Mutating a minibinder against a ribbon-helix-helix protein

The site on this target, a ribbon-helix-helix domain-containing protein from Bacillaceae, posed a mixed chemical problem. Greasy side chains, which favor burial, lay beside polar groups, which need new partners when a binder displaces their water. Binding was never measured; all structures and outcomes here were computed.

Target: MKENKNWLSKVELCKELLEADGDRVVLFIMDIDHSKDIFGQSINQKDLDYILKSFNEVFTSEYSSFSQIGRDAFAGMFTCDKDYSLFNLMQQKQTFQSLLNNELDISQLTVCMGVSIYPEMCKKKEELFSFAYDALFSAKLKGPDNIEVSTSENMKLKSLYFRKSQLDKLSFFSNRTELSESEIIRKALDDYLNKHMYEN

Starting 82-residue minibinder: GKEKKFKKSLEKFLKQLKKRVIKENKKFYKKFEKKIKKLFKKLEKRLKKILKKGYGDIYLQIALIDIINEFKQKVRKLIKKN

Modelled complex:
């Protein structure tokens, strides 16, 4: 039986991200392209075991932790020094694809990967997941077999009406937590969208 | 230094990328060798140009990743048109 102590729930992985100590904290989210075409409606346990085996073989390191966050979406984190090359991660992605294709005896499996990096590209550890999801979304829009690293975003104004009670609760909660109302709204939007888009 | 270590990792990745493109598309590569070699030459030229600008940090690596992704998409489109 293969056991990897580094596999955590998403909640536990988020906690590890906040507590991680290193020059850089890197989070990546990997989503299998066209997974329904490859695996059908659901991924059976044998195929999942091959995915997890390949993932462990390629991404495991002394400072890594992982989570399966959806049917065909997987997150990994690690810490590294400032000399770390992102081309190592690109090579790992390609090695994972090659290894898994060999295990499944197919040739068409690819993944998209979104990457967030504290502190250079993402200034708050608590935003690492949101930034990685944003990068994953951008990668998938460009086509299959892509990797993107999140960068700073331009803010864009959107005007919306809310129910009065929603705004009253927002103000109350903002004052209690010292989070701005804007931060609360943006986090709520991220949580809803990413859960429904990737974490099913 | 950092720049030398980074250049070594990029060169290793490009060498393996070239081998993989040729191996995975052997039949297509034999037929369209000149077009694929032209794309690799353009890729190497673009990467060299950015490296001479002195972007030796994380932002340089991100820019180079974008160029490599564009190259991979161009190869994919070339193969699919046949």
């Amino acid at each position: 039986m293969k056991e990897n102590k580094n596999w955590l729930s998403k909640v536990e992985l988020c906690k590890e991200l906040l507590e991680a100590d290193g020059d850089r904290v890197v989070l990546f989210i990997m989503d299998i392209d066209h997974s329904k075409d490859i695996f059908g409606q659901s991924i059976n346990q044998k195929d999942l075991d091959y995915i997890l085996k390949s993932f462990n073989e390629v991404f495991t390191s002394e400072y890594s932790s992982f989570s399966q966050i959806g049917r065909d979406a997987f997150a990994g984190m690690f810490t590294c020094d400032k000399d770390y090359s992102l081309f190592n991660l690109m090579q790992q992605k390609q090695t994972f694809q090659s290894l898994l294709n060999n295990e499944l005896d197919i040739s068409q499996l690819t993944v998209c990967m979104g990457v967030s990096i504290y502190p250079e590209m993402c200034k708050k550890k608590e935003e690492l997941f949101s930034f990685a999801y944003d990068a994953l979304f951008s990668a998938k829009l460009k086509g299959p077999d892509n990797i993107e690293v999140s960068t700073s975003e331009n803010m864009k104004l959107k005007s919306l009406y809310f129910r009065k009670s929603q705004l009253d609760k927002l103000s109350f909660f903002s004052n209690r937590t010292e989070l701005s109302e804007s931060e609360i709204i943006r986090k709520a939007l991220d949580d809803y969208l990413n859960k429904h888009m990737y974490e099913n | 230094g950092k720049e030398k270590k980074f250049k070594k990792s990029l060169e290793k990745f490009l060498k393996q990328l070239k081998k993989r493109v040729i191996k995975e598309n052997k039949k297509f590569y034999k037929k369209f060798e000149k077009k694929i070699k032209k794309l690799f030459k353009k890729l190497e030229k673009r990467l060299k140009k950015i490296l001479k600008k002195g972007y030796g940090d994380i932002y340089l690596q991100i820019a180079l990743i974008d160029i490599i992704n564009e190259f991979k998409q161009k190869v994919r489109k070339l193969i699919k048109k046949n």

The starting design, which faced the target with its first and third helices, was the first running best.

Introducing K2H+I58D was predicted to weaken binding greatly. In the binder, Lys2 of helix 1 had rested against the target's Asp83, and Ile58 of helix 3 against Leu86, Ile117, Glu120 and Met121. The variant could not be placed reliably. A carboxylate plausibly suited that greasy, partly acidic patch poorly, though neither mutation was tested alone.

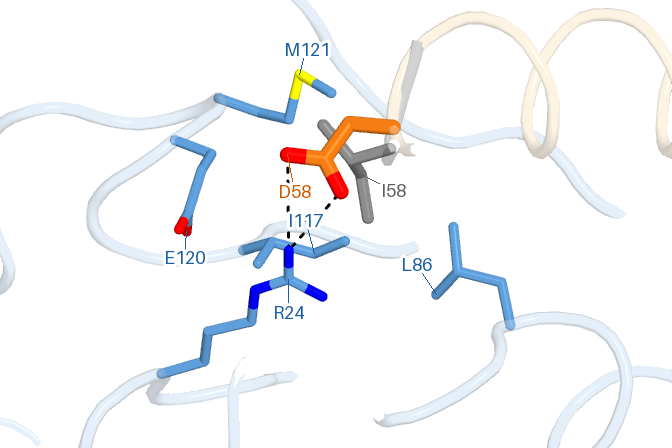
I58D near the target's Leu86, Ile117, Glu120 and Met121, with the old side chain gray, the new one orange and target residues blue. The close-ups each come from a single predicted structure, whose polar contacts are dashed; only those that persist from model to model count as bonds in the text.

Altering the binder by K2E+N69M left its predicted grip about the same. Glu2 still touched the target's Asp83 despite their like charges. In helix 3, Met69 traded asparagine's hydrogen bond to the target's Ile147 backbone for packing against Asn146 and Ile147, perhaps an even exchange. Neither mutation was kept.

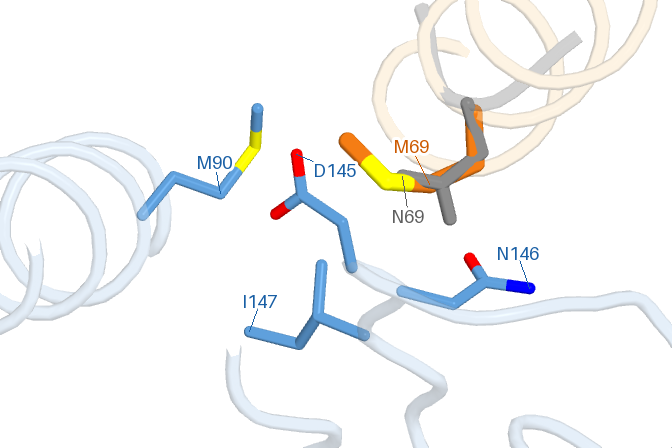
N69M beside the target's Asp145, Asn146 and Ile147.

The binder bearing I65V was predicted to stick less well than the running best. Ile65, in helix 3, had lain against the target's Leu86, Phe87 and Met90. Valine, one carbon smaller, kept Met90 and touched Ile147 but lost the other two, suggesting that this hydrophobic cluster needed isoleucine's reach.

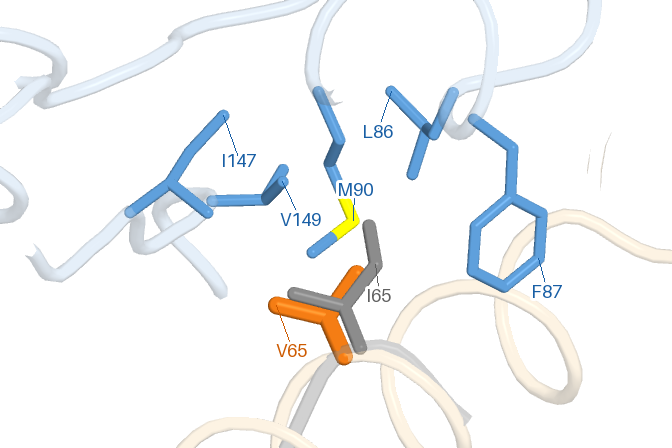
I65V among the target's Leu86, Phe87, Met90 and Ile147.

For F13A+Y59M, predicted binding went down. The binder's Phe13, in helix 1, had covered the target's Phe87, Met90 and Gln91, whereas alanine made no lasting contact. Met59, in helix 3, touched the target's Met121 as tyrosine had, so the missing ring at 13 was the likelier cause.

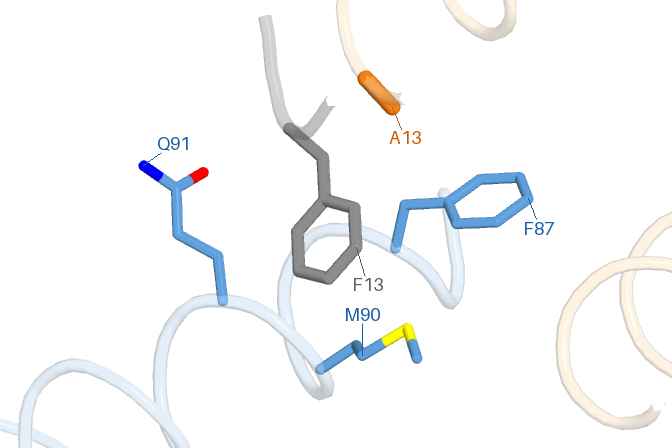
F13A opposite the target's Phe87, Met90 and Gln91.

With Q61M+I65V introduced, binding was expected to weaken sharply. No dependable complex emerged. The binder's Gln61, in helix 3, had hydrogen-bonded to the backbone of the target's Leu86, which methionine's side chain cannot do. Since I65V alone had cost less, losing that bond probably added to the damage.

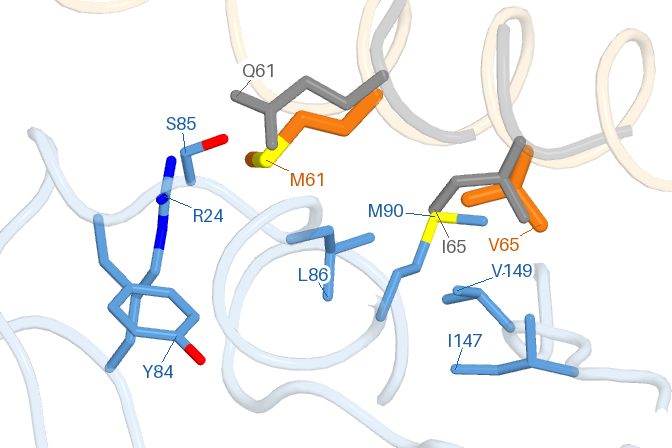
Q61M+I65V near the target's Ser85, Leu86, Met90 and Val149.

The mutations I62V+R76P greatly loosened the modelled grip. The binder's position became uncertain. In helix 3, Ile62 had met the target's Met121 and Val149, while Arg76 had leaned on Pro144 and formed a salt bridge with Asp145. Valine offers less greasy surface, and proline both removes the charge and disrupts helices, so either could have contributed.

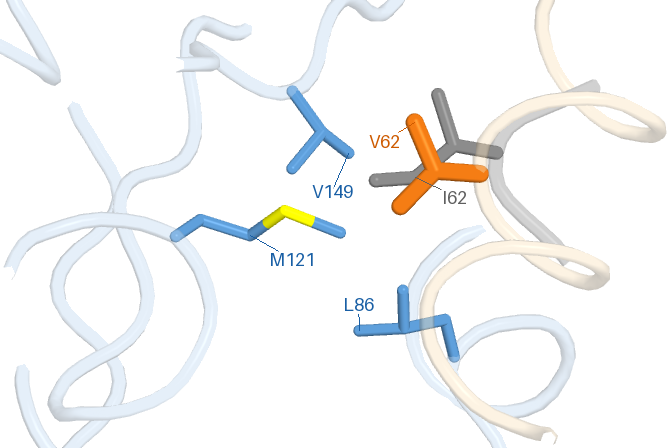
I62V beside the target's Leu86, Met121 and Val149.

The variant carrying L64F+R76G was predicted to hold less well than the running best. Phe64, in helix 3, touched the target's Phe87 as leucine had. Gly76, lacking a side chain, gave up both Pro144 and the salt bridge to Asp145 on the target loop, which seemed the more probable cost.

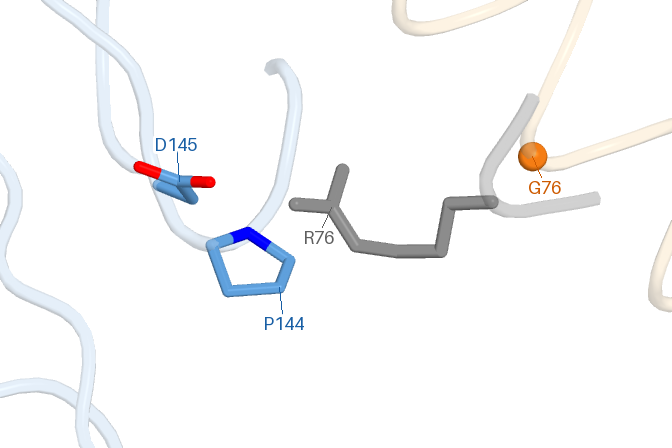
R76G opposite the target's Pro144 and Asp145.

For R20T, predicted binding rose steeply. In helix 1, the long Arg20 had merely rested on the target's Gln94; threonine hydrogen-bonded to it. The binder's Gln16 also gained contact with Gln94, and both Ser9 and Gln16 made new hydrogen bonds with the target's Gln91. The short side chain may have let the helix settle better. This variant became the running best, and later variants carried Thr20.

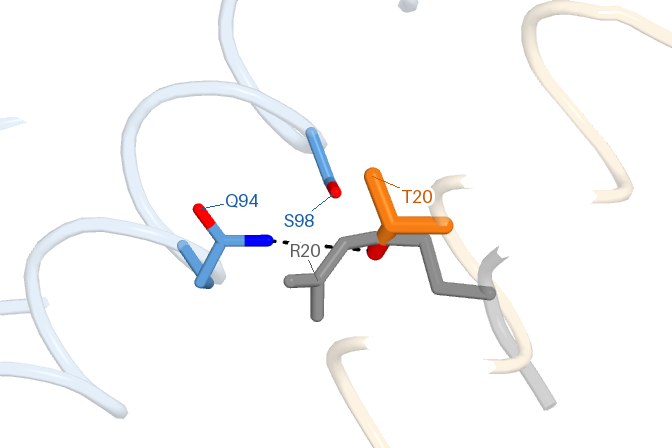
R20T near the target's Gln94 and Ser98.

Introducing S9A was predicted to weaken binding. The binder's Ser9, in helix 1, had hydrogen-bonded to the target's Ser85 and Gln91. Alanine only grazed Ser85, Phe87 and Asn88, and the binder's Gln16 lost its bond to the Gln91 backbone. The small hydroxyl apparently helped seat the helix.

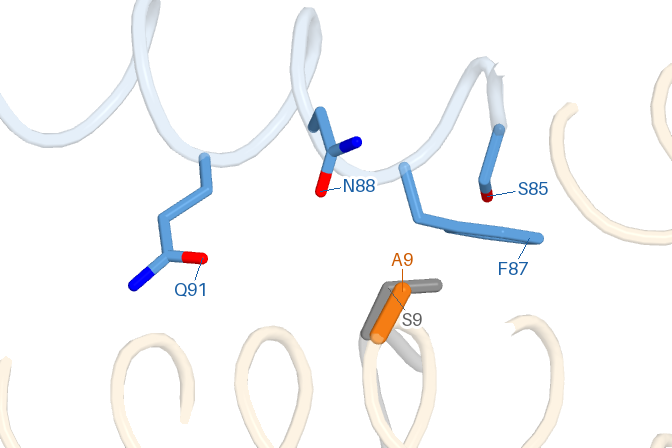
S9A near the target's Ser85, Phe87, Asn88 and Gln91.

Altering helix 3 by I62G+D66R loosened the predicted grip considerably. Arg66 replaced a like-charge encounter with the target's Glu148 by a salt bridge, but approached the positive Lys142. Gly62 abandoned the target's Met121 and Val149. Lost packing and glycine's flexibility probably outweighed any benefit from the new charge pair.

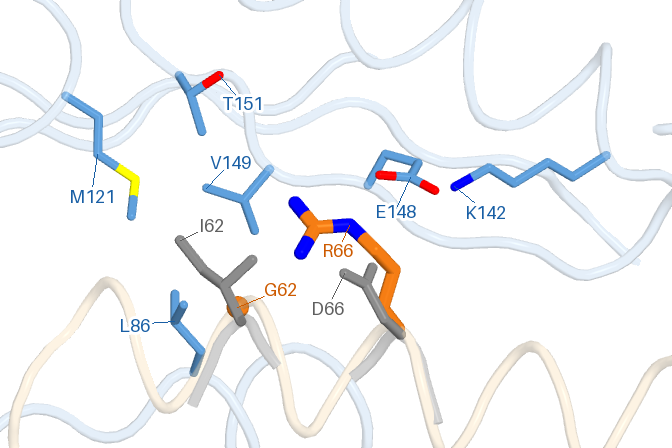
I62G+D66R near the target's Met121, Lys142, Glu148 and Val149.

The binder bearing K2H+Q61L was expected to stick far less well than the running best. His2 stayed against the target's Asp83. Leu61 touched the target's Leu86, Phe87, Met90 and Val149 but forfeited glutamine's backbone hydrogen bond, and the bonds along helix 1 rearranged. Extra greasy contact seemed a poor substitute for a polar partner there.

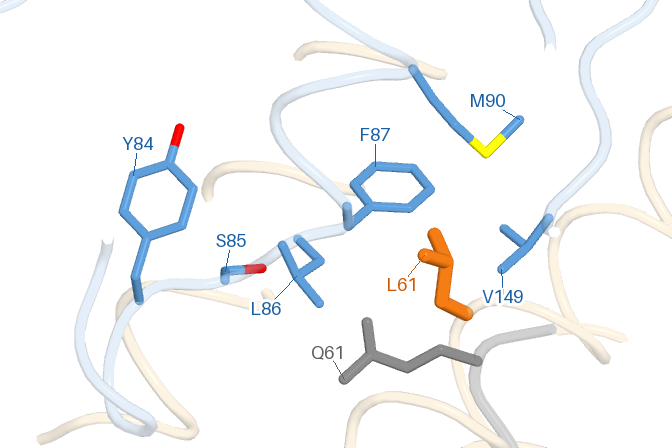
Q61L among the target's Leu86, Phe87, Met90 and Val149.

With K2E+F13W, computed binding fell steeply. Glu2 only brushed the target's Lys82 and Asp83. Trp13 kept the target's Met90 and Gln91 but lost Phe87, and the binder's Ser9 and Gln16 lost hydrogen bonds. K2E had appeared earlier in a neutral pair, so the bulky indole was the stronger suspect.

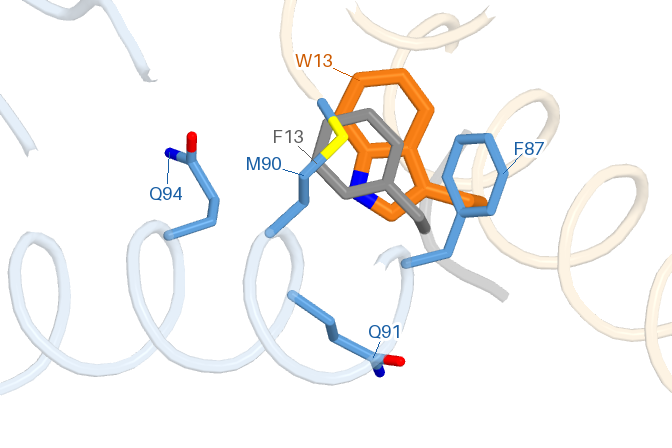
F13W beside the target's Phe87, Met90, Gln91 and Gln94.

Introducing S9E+Q61L was predicted to weaken binding greatly. Glu9 lost serine's hydrogen bonds, and Leu61 again offered packing in place of the bond to the target's Leu86. The binder's Ile65 also slipped off Leu86 and Phe87. A new salt bridge from the binder's Asp57 to the target's Arg24 evidently did not compensate.

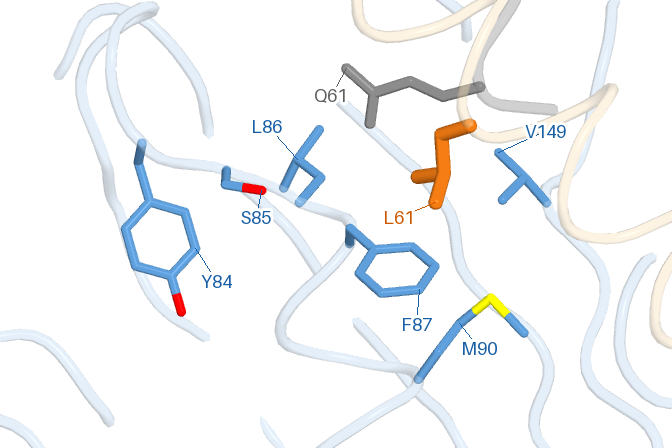
Q61L near the target's Ser85, Leu86, Phe87 and Val149.

Altering the binder by F13I+L64T left its modelled grip much looser. Ile13 kept the target's Phe87 and Met90 but no longer reached Gln91, and the binder's Ser9 lost its bond to Ser85. Thr64 still met the target's Phe87, though with a smaller, more polar side chain. Both mutations may have thinned the hydrophobic cover.

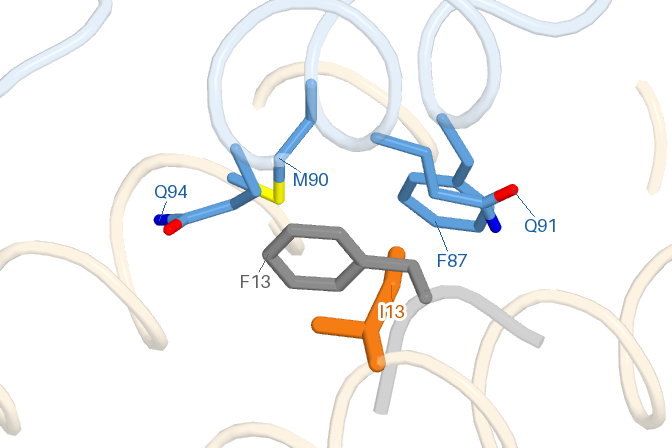
F13I opposite the target's Phe87, Met90 and Gln91.

The variant bearing F6I was predicted to stick about as well as the running best. Ile6, in helix 1, touched the target's Phe87 just as phenylalanine had, suggesting that this position needed no aromatic ring. The mutation was not kept.

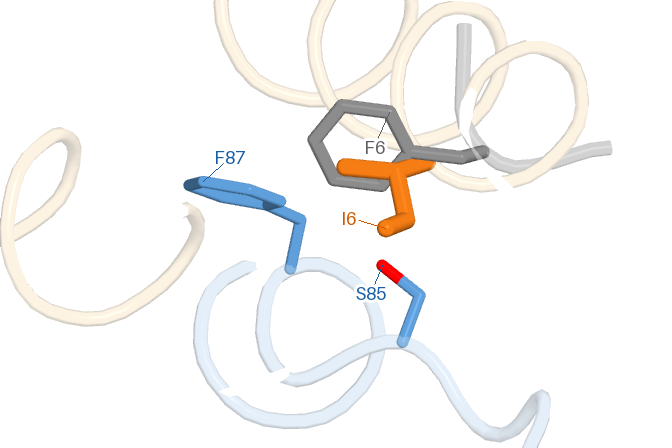
F6I near the target's Ser85 and Phe87.

For E11A+F13Y, predicted binding went up. Position 11, in helix 1, had no persistent target contact before or after. Tyr13 preserved phenylalanine's packing on the target's Phe87, Met90 and Gln91, and the binder's Lys72 gained a hydrogen bond to the Asp145 backbone. These contacts did not clearly explain the gain, and alanine's preference for helices may have contributed. Both mutations were kept.

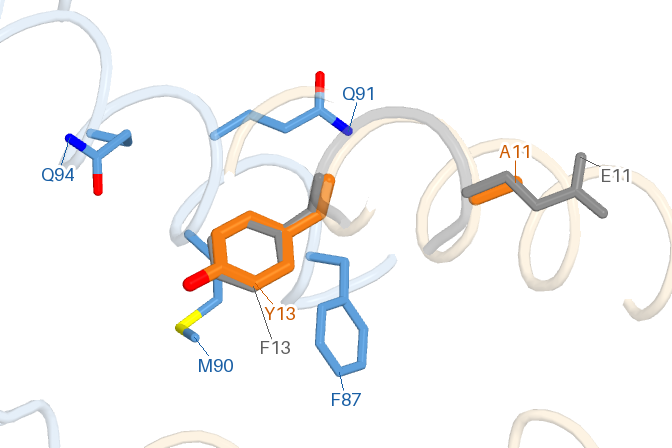
E11A+F13Y, with the target's Phe87, Met90, Gln91 and Gln94.

The best design overall thus carried E11A+F13Y+R20T. It was predicted to bind far better than the start, with a confidently modelled interface, although Thr20 now packed against the target's Gln94 without the earlier hydrogen bond.

Final design: GKEKKFKKSLAKYLKQLKKTVIKENKKFYKKFEKKIKKLFKKLEKRLKKILKKGYGDIYLQIALIDIINEFKQKVRKLIKKN

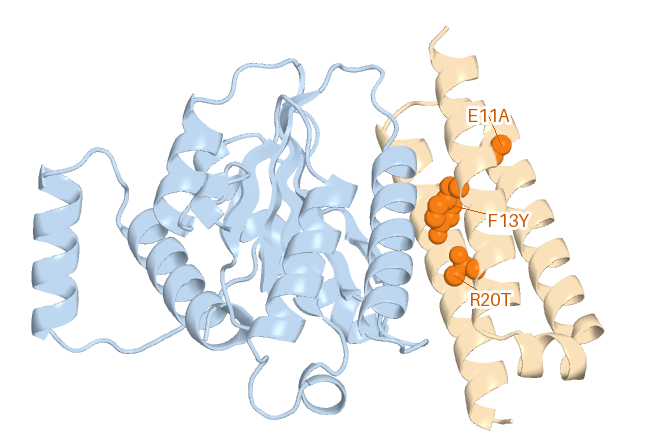
The whole final complex, with the target pale blue, the binder pale orange and side chains that differ from the start as orange spheres.

The predictions favored a binder that covered the target's Leu86, Phe87, Met90 and Met121 with well-fitted hydrophobic side chains: isoleucine at binder positions 58, 62 and 65, leucine at 64, and tyrosine or phenylalanine at 13, with phenylalanine or isoleucine serving at 6. Around that core they favored polar partners: binder Ser9 for the target's Ser85, a short Thr20 for Gln94, Gln61 for the Leu86 backbone and Arg76 for Asp145. They disfavored trimming the core, putting a charge at 58, tryptophan at 13 or a greasy residue at 61, and placing glycine or proline in helix 3. The evidence was clearest at positions 6, 9, 20 and 65, which were mutated alone; the rest was inferred from paired mutations.